A serine at the start of a helix, where acyl carrier proteins typically carry their phosphopantetheine arm, marked one edge of this binding site. The target was an acyl carrier protein from Eubacteriales, and the binder was a nanobody (VHH). Nothing here was measured in an experiment: all structures and binding outcomes were computed predictions.

Target sequence: MERLLLESMADILETEVEKLNLETEFKTEEYDWDSLKGYAILVMLEEEFQVEMPVDDFIEAKKIQDLFNYIHTHTDR

Starting nanobody: QVQLVESGGGLVQAGGSLRLSCAASGFISSIRILYWYRQAPGKEREWVAAILISKGVAEYADSVKGRFTISRDNAKNTVYLQMNSLKPEDTAVYYCYVFKGEEYWGQGTQVTVSA

Folding the sequences together gives this model.
């Protein structure tokens, strides 16, 4: 779960997976953050982890850890 | 590996239109976002537009918003850039770009807009 999440995030953020960890703040200028990347993350969560993260929860997410926690507490699979 | 091939560039008068294509092949199943960039002689490469391939949702640089439209044909693994109301300032080599473990750039296609 963690490795797949980090690999998927690395592709969306356009960086090497070795540079990411759960403490990474992904909504920052370092990653040229924009709303399209946010949309891509929500689609990735649905397609790869079968979770639908509400927009309000995603707006509050700051670290990759926040996404990991959502997946962990909402996956039945 | 991913391979990107741009086409559709050419010479056009100001006010004219062109449609660029970016055909993708190789290990393309997990590509999520495709970008168009351009580079004019002596200038830095600049972002033009992007599309979330699975949903068709697009974003545009302010300089092209309202004139350029990005779209996709997932059956052909091809993304298009429709360029309308072209200006001499749009003259550049246009590149498509994706990131999948590393950067992948096409070879580029030249767009020249004459006054």
């Amino acid at each position: 779960m963690e490795r797949l999440l980090l690999e998927s995030m690395a592709d969306i953020l356009e960086t090497e997976v070795e540079k990411l960890n759960l403490e990474t703040e992904f909504k920052t200028e370092e990653y040229d953050w924009d709303s399209l990347k946010g949309y891509a993350i929500l689609v990735m969560l649905e397609e790869e982890f079968q979770v639908e993260m509400p927009v309000d929860d995603f707006i509050e997410a700051k670290k990759i850890q926040d996404l990991f926690n959502y997946i962990h507490t909402h996956t039945d699979r | 590996q991913v391979q990107l091939v741009e086409s559709g560039g050419g010479l056009v008068q100001a006010g004219g239109s062109l449609r660029l294509s970016c055909a993708a092949s190789g290990f393309i199943s997990s590509i999520r976002i495709l970008y168009w960039y351009r580079q004019a002689p002596g200038k830095e490469r600049e972002w033009v537009a992007a599309i979330l391939i699975s949903k068709g949702v697009a974003e545009y640089a302010d300089s092209v918003k309202g004139r350029f439209t990005i779209s996709r044909d997932n059956a052909k693994n091809t993304v298009y850039l429709q360029m309308n109301s072209l200006k001499p300032e749009d003259t550049a080599v246009y590149y498509c770009y994706v990131f999948k473990g590393e950067e992948y750039w096409g070879q580029g296609t030249q767009v020249t807009v004459s006054a």

Residues were numbered sequentially along each chain, without an antibody numbering scheme. Every replacement was made in the binder, on the current lead (the best design up to that point).

## Design 1

L52G and G101A changed CDR2 and CDR3. Binder L52 had packed against target L36, Y39 and A40, and the G101 backbone had hydrogen-bonded to target D11. With these replacements, predicted affinity fell, and the starting design remained the lead. A101 kept the backbone bond, but G52 only grazed target L36, and binder K55 left target V43. Removing the leucine probably left a hydrophobic patch uncovered.

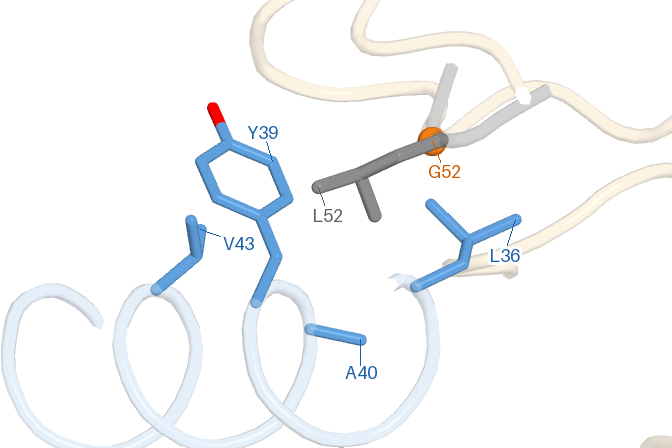
L52G beside target L36, Y39, A40 and V43, with the old side chain gray, the new one orange and target residues blue. In every panel, a dashed line is a polar contact in that particular model; the description keeps to bonds found in a majority of the models.

## Design 2

R32T replaced a CDR1 arginine that lay against target I12 and formed a salt bridge with E48, while K100H replaced a CDR3 lysine paired with target D11. The pair had a neutral influence on predicted binding and was not kept. T32 made no steady contact, and H100 hydrogen-bonded to D11. Binder I31 gained packing on target S8, I12 and M44, perhaps offsetting the lost salt bridges.

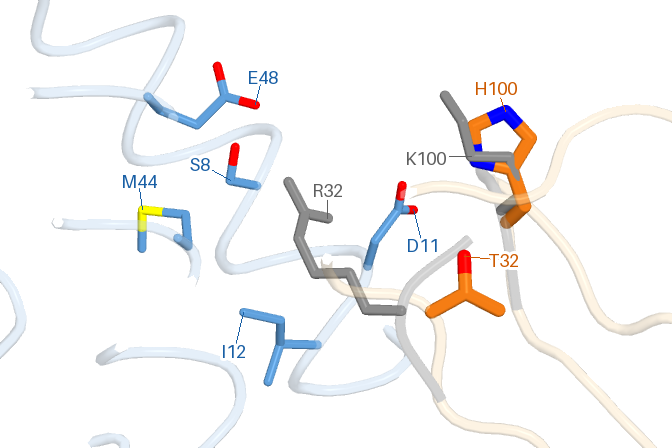
R32T and K100H with target S8, D11, I12, M44 and E48.

## Design 3

V57I enlarged a CDR2 residue touching target L36 and Y39, and F99Y added a hydroxyl to a CDR3 ring resting on target D11, E14 and T15. For this variant, predicted affinity improved, and it became the current lead. I57 had the same partners as the valine. Y99 kept its packing and added hydrogen bonds to the target backbone at T15 and E16, a plausible source of the gain, though neither replacement was tested alone.

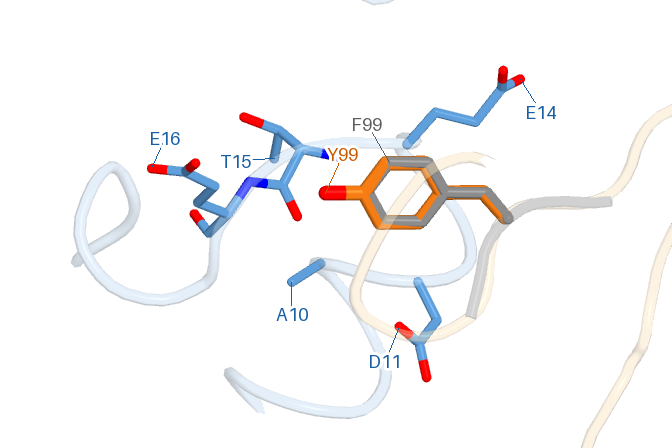
F99Y with target A10, D11, E14, T15 and E16.

## Design 4

E59W and Y97K came next. In CDR2, E59 had hydrogen-bonded to target S35 and packed on L36; in CDR3, Y97 had both packed on and hydrogen-bonded to target E14. This binder was predicted to underperform the current lead by a wide margin and was dropped. It adopted a different pose, with W59 on target Y39 and A40 and no steady partner for K97. Losing both polar anchors may have let it shift.

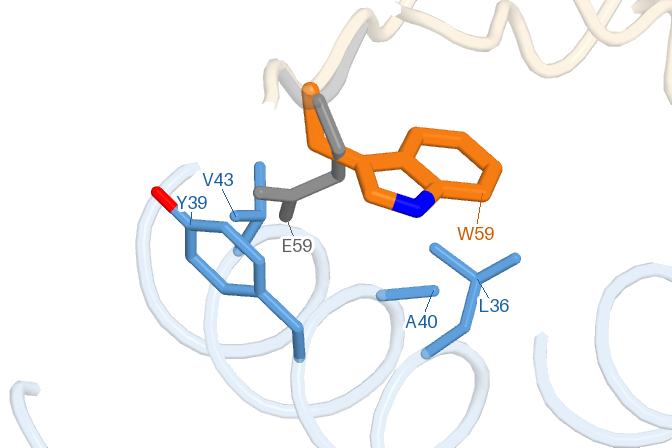
E59W with target L36, Y39, A40 and V43, the earlier binder overlaid on the variant's pose.

## Design 5

L52I moved the branch point of the side chain covering target L36, Y39 and A40. Y99N replaced the ring that spanned target D11, E14 and T15 and bonded to the loop's backbone. With the two, predicted affinity fell steeply, and the lead stood. I52 kept the leucine's partners, whereas N99 reached only E14. Binder Y97 and G101 also lost their hydrogen bonds, suggesting that the ring had helped position CDR3.

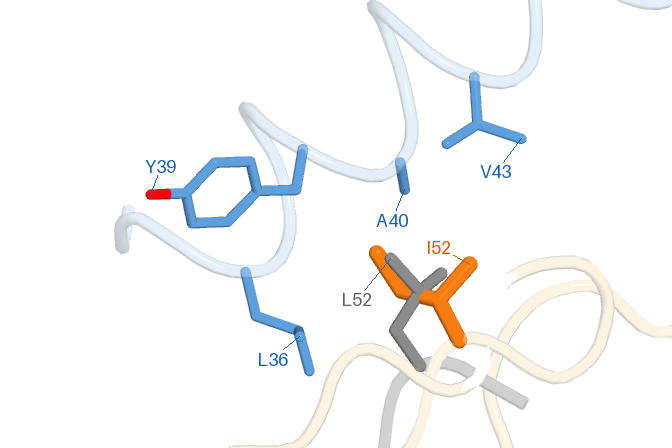
L52I with target L36, Y39, A40 and V43.

## Design 6

I33G removed a CDR1 side chain packed on target K37 and A40, and L52P altered the neighboring contact with target L36, Y39 and A40. Together they strongly disfavored predicted binding and were discarded. No reliable pose emerged, so contacts could not be assigned. The design probably lost too much hydrophobic cover over the target helix, and proline may also have distorted CDR2.

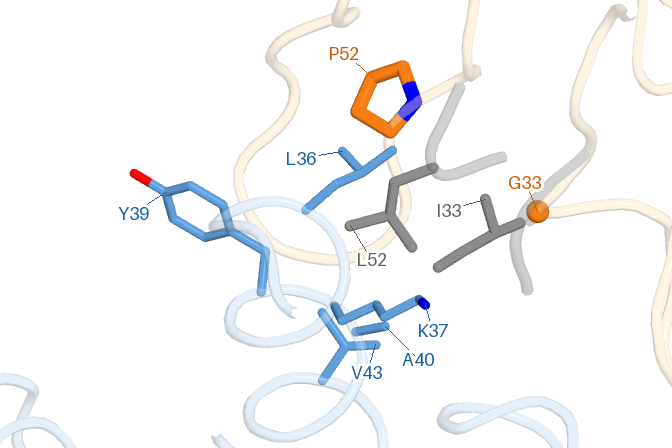
L52P and I33G with target L36, K37, Y39, A40 and V43, the variant overlaid on the earlier pose.

## Design 7

R32Y replaced the arginine, which in the current lead touched target I12 and M44 and paired with E48. G101R added a side chain where the backbone bonded to target D11. Predicted affinity improved for this variant, and both replacements were carried forward. Y32 packed on target I12, V43 and M44 and hydrogen-bonded to E48, while R101 showed only the existing backbone bond. Tyrosine seemed well suited to a nonpolar patch with an acidic rim, although R101 may have contributed.

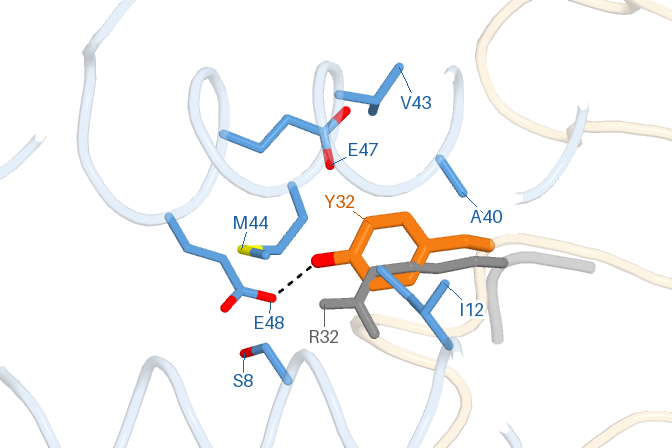
R32Y with target S8, I12, A40, V43, M44, E47 and E48.

## Design 8

Y32R reverted the tyrosine lying on target I12, V43 and M44, and Y99H shrank the ring on target D11, E14 and T15. The binder carrying them fell far short of the current lead in predicted binding and was set aside. R32 regained its E48 salt bridge but missed V43. H99 touched only E14, without the bond to the T15 backbone. Since earlier leads had carried R32, histidine's shorter reach was the likelier main cost.

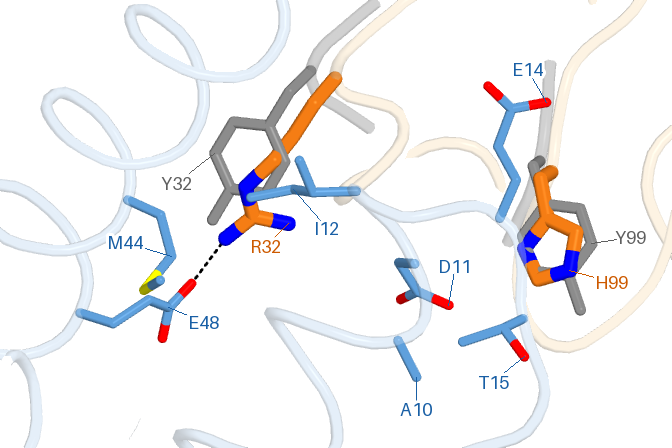
Y32R and Y99H with target A10, D11, I12, E14, T15, M44 and E48.

## Design 9

S30I changed a CDR1 serine that just brushed target E48, and E59Q neutralized the glutamate against target S35 and L36. With these replacements, predicted affinity stayed about where it was, as did the lead. I30 packed on target E47, and Q59 kept both the S35 hydrogen bond and the L36 contact. That bond apparently did not need a charged partner.

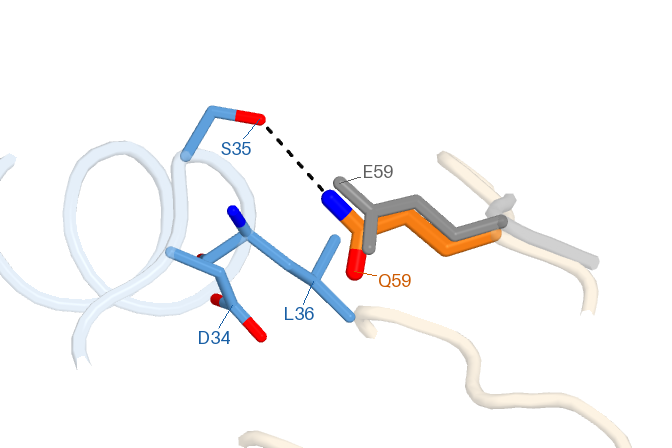
E59Q with target D34, S35 and L36.

## Design 10

Y32N replaced the ring that covered target I12, V43 and M44 and bonded to E48. I51V trimmed a CDR2 residue that scarcely reached target L36. The combination disfavored predicted binding and was not retained. V51 remained marginal, and N32 only skimmed target D11. Binder I31 picked up target S8 and I12, but I33 lost target A40 and Y97 lost its bond to target E14. Asparagine probably could not stand in for the tyrosine's broad face.

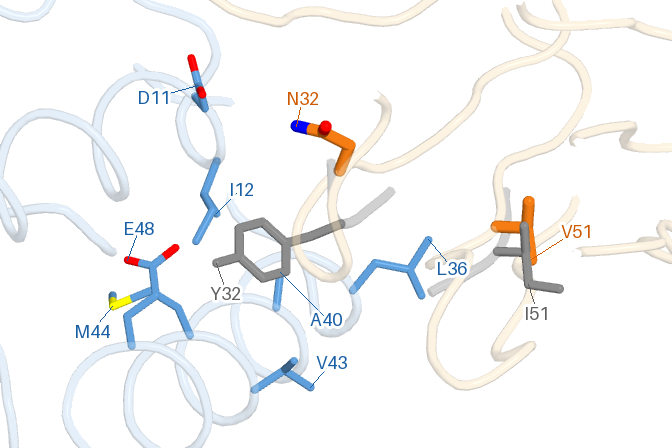
Y32N and I51V with target D11, I12, L36, A40, V43, M44 and E48.

## Design 11

Y35R changed a CDR1 tyrosine that packed on and hydrogen-bonded to target E14, and Y99L replaced the ring along target D11, E14 and T15. For this variant, predicted affinity declined, leaving the lead unchanged. R35 formed a salt bridge with E14 but sat near the like-charged target K37, and R101 gained a salt bridge with target E7. L99 kept D11 and E14 but lost T15 and its backbone bond, which may have outweighed the new charge pairs.

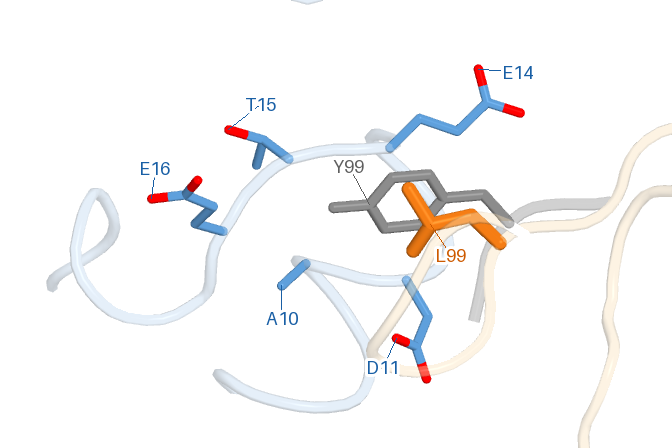
Y99L with target A10, D11, E14, T15 and E16.

## Design 12

L52R put a charge in place of the leucine on target L36, Y39 and A40, and R101Y changed the residue whose backbone bonded to target D11. This binder was predicted to bind far less well than the current lead and was dropped. It had no dependable pose. Burying an arginine on a hydrophobic patch was a likely penalty, but its effect could not be separated from that of Y101.

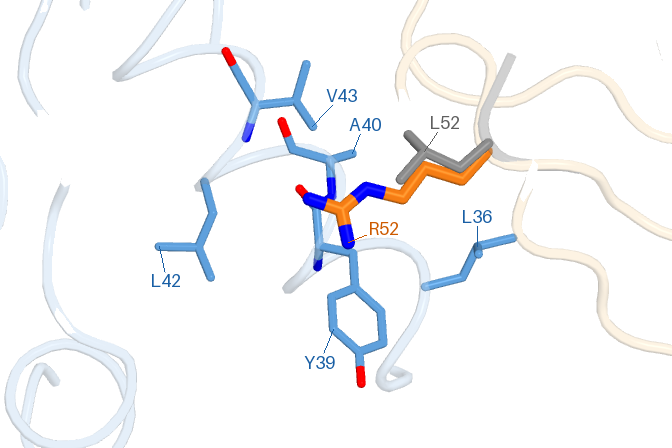
L52R with target L36, Y39, A40, L42 and V43, the variant overlaid on the earlier pose.

## Design 13

Y32D and I33Y changed adjacent CDR1 residues. Y32 had contacted target I12, V43, M44 and E48, and I33 had rested on target L36, K37 and A40. With both replacements, predicted affinity dropped sharply, and neither was kept. The binder's placement was too uncertain to describe contacts. Aspartate may have been repelled by the acidic surroundings, and tyrosine may have crowded the helix.

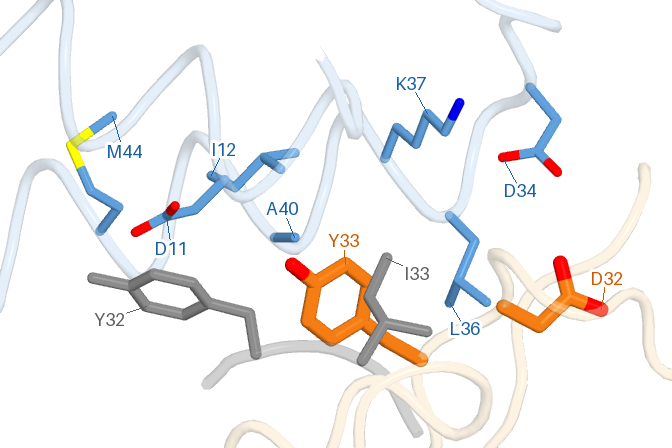
I33Y and Y32D with target D11, I12, D34, L36, K37, A40 and M44.

## Design 14

L52V shortened the side chain on target L36, Y39 and A40, while Y99H again replaced the tyrosine on target D11, E14 and T15. The pair heavily disfavored predicted binding, so the lead stood. V52 no longer reached Y39, and H99 again touched only E14. As in design 8, binder Y32 lost target V43 and I33 lost target L36, hinting that histidine at 99 loosened the wider interface.

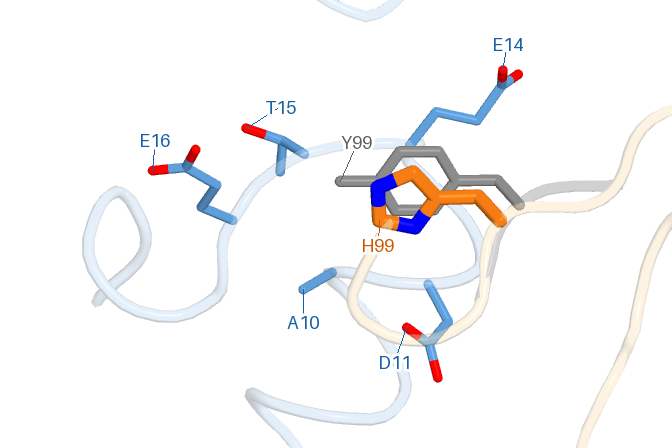
Y99H with target A10, D11, E14, T15 and E16.

## Design 15

Y35R again replaced the tyrosine bonded to target E14, this time with I57V, which restored the original residue against target L36 and Y39. Predicted affinity improved, and the variant became the current lead. V57 kept both partners. R35 formed salt bridges with target E14 and D34, despite K37 nearby. Binder Y99 regained a bond to the target E16 backbone, while Y97 lost its bond to E14. Bridging the acidic residues probably helped, and the contrast with design 11 suggested that Y99 was needed alongside.

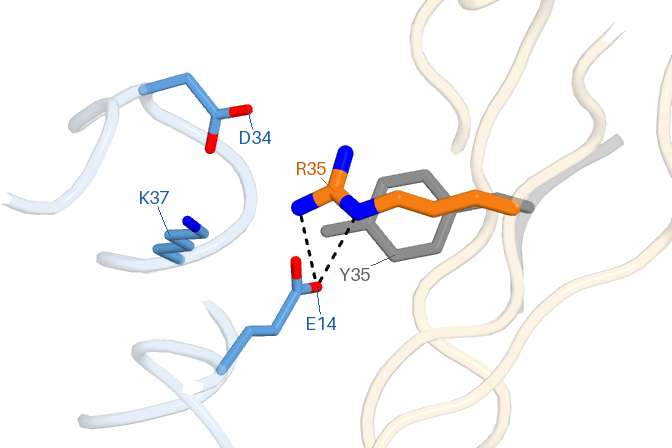
Y35R with target E14, D34 and K37.

## Design 16

I51Y and L52Y introduced adjacent rings into CDR2, where I51 had hardly touched target L36 and L52 had covered target L36, Y39 and A40. This binder trailed the current lead badly in predicted binding and was discarded. Y51 made no steady contact, Y52 kept the leucine's partners, and binder I33 lost target K37. These modest contact changes did not explain so large a drop.

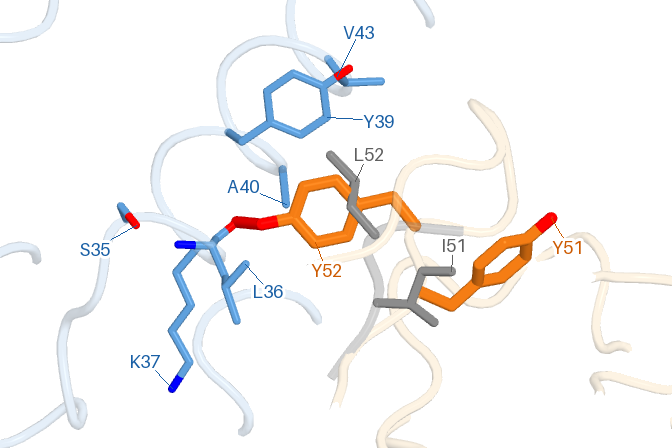
L52Y and I51Y with target S35, L36, K37, Y39, A40 and V43.

## Design 17

I33W enlarged the residue on target L36, K37 and A40, and S54F changed a CDR2 serine only loosely touching target V43 and E47. With them, predicted affinity fell a long way, and the lead was unchanged. F54 remained peripheral. W33 added contact with target E14 and a bond to the I12 backbone, but binder R35, L52 and E59 lost their links to target D34, L36 and S35, respectively. The bulky indole may have displaced its neighbors.

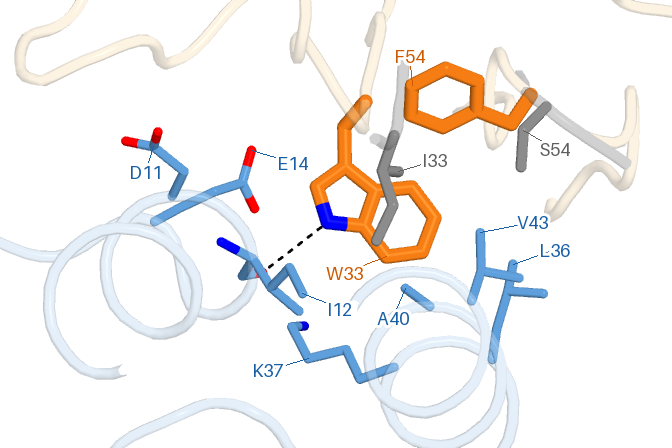
I33W and S54F with target D11, I12, E14, L36, K37, A40 and V43.

## Design 18

K55R changed a CDR2 lysine packed on target V43, and V57I revisited the contact with target L36 and Y39. Their influence on predicted binding was neutral, and neither was adopted. R55 added salt bridges with target E46 and E47, perhaps too exposed to solvent to matter. I57 again matched valine's contacts, suggesting that position 57 had mattered little in designs 3 and 15.

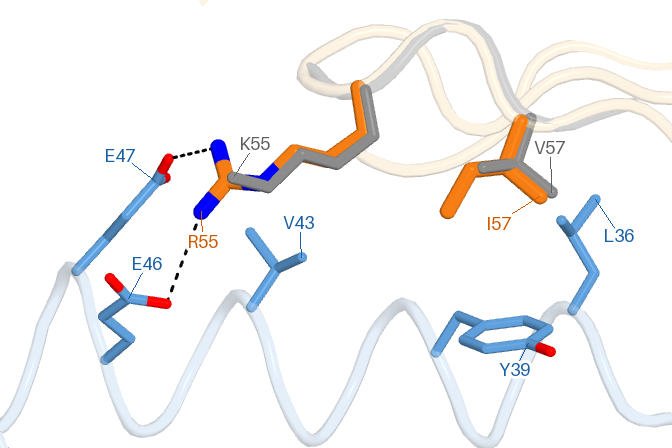
V57I and K55R with target L36, Y39, V43, E46 and E47.

## Design 19

K55R, at the contact with target V43, was combined with E59Q, at the contact with target S35 and L36. For this variant, predicted affinity held steady, and the lead stayed in place. R55 packed on target Y39 and V43 and paired with E46, while Q59 preserved the glutamate's contacts. Both positions appeared to tolerate conservative replacements without benefit.

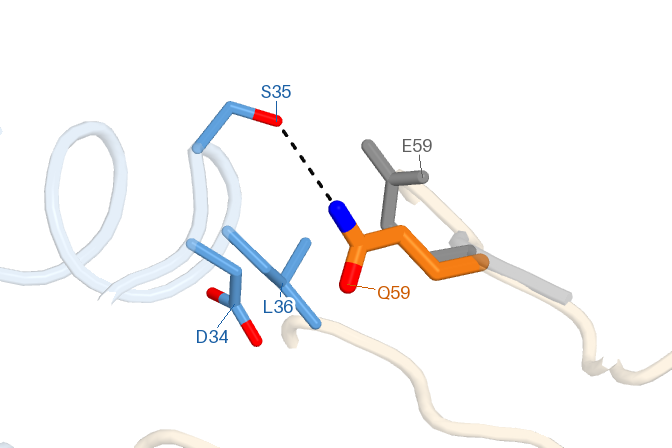
E59Q with target D34, S35 and L36.

## The resulting design

Design 15 was the best overall. It differed from the start by R32Y, Y35R, F99Y and G101R, and was predicted to bind far better, with a confidently modelled interface.

Final nanobody: QVQLVESGGGLVQAGGSLRLSCAASGFISSIYILRWYRQAPGKEREWVAAILISKGVAEYADSVKGRFTISRDNAKNTVYLQMNSLKPEDTAVYYCYVYKREEYWGQGTQVTVSA

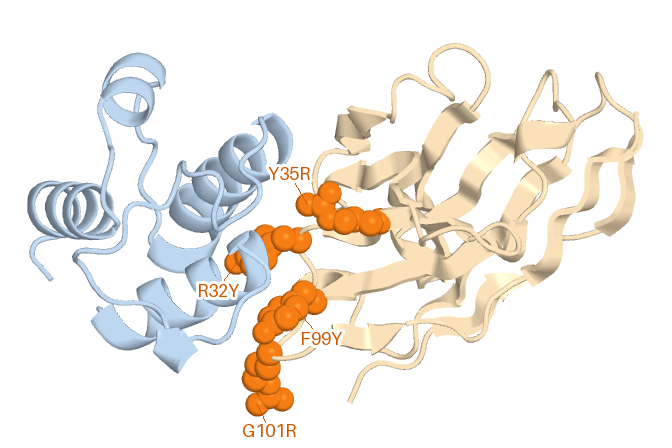
The whole final complex, with the target pale blue, the binder pale orange and side chains that differ from the start as orange spheres.

## What the target wanted

The predictions favored medium-sized aliphatic side chains over the target helix bearing L36, Y39 and A40: isoleucine at binder position 33, leucine at 52, and valine or isoleucine at 57. Every design that changed 33 or 52 lost predicted affinity, although each carried more than one replacement.

Around that core, they favored side chains that combined packing with polar bonds. Binder Y32 covered target I12 and M44 while bonding to E48, and Y99 lay along the target's D11 to T15 stretch while bonding to its backbone. Binder R35 paired with target E14 and D34, and glutamate or glutamine at 59 served target S35. Binder Y97 packed on target E14, and K100 and the backbone at 101 held target D11.

The predictions argued against smaller side chains at binder position 99, bulky rings or glycine at 33 and 52, a positive charge at 52, and aspartate or asparagine at 32. Extra peripheral contacts from positions 30 and 55 brought no predicted gain.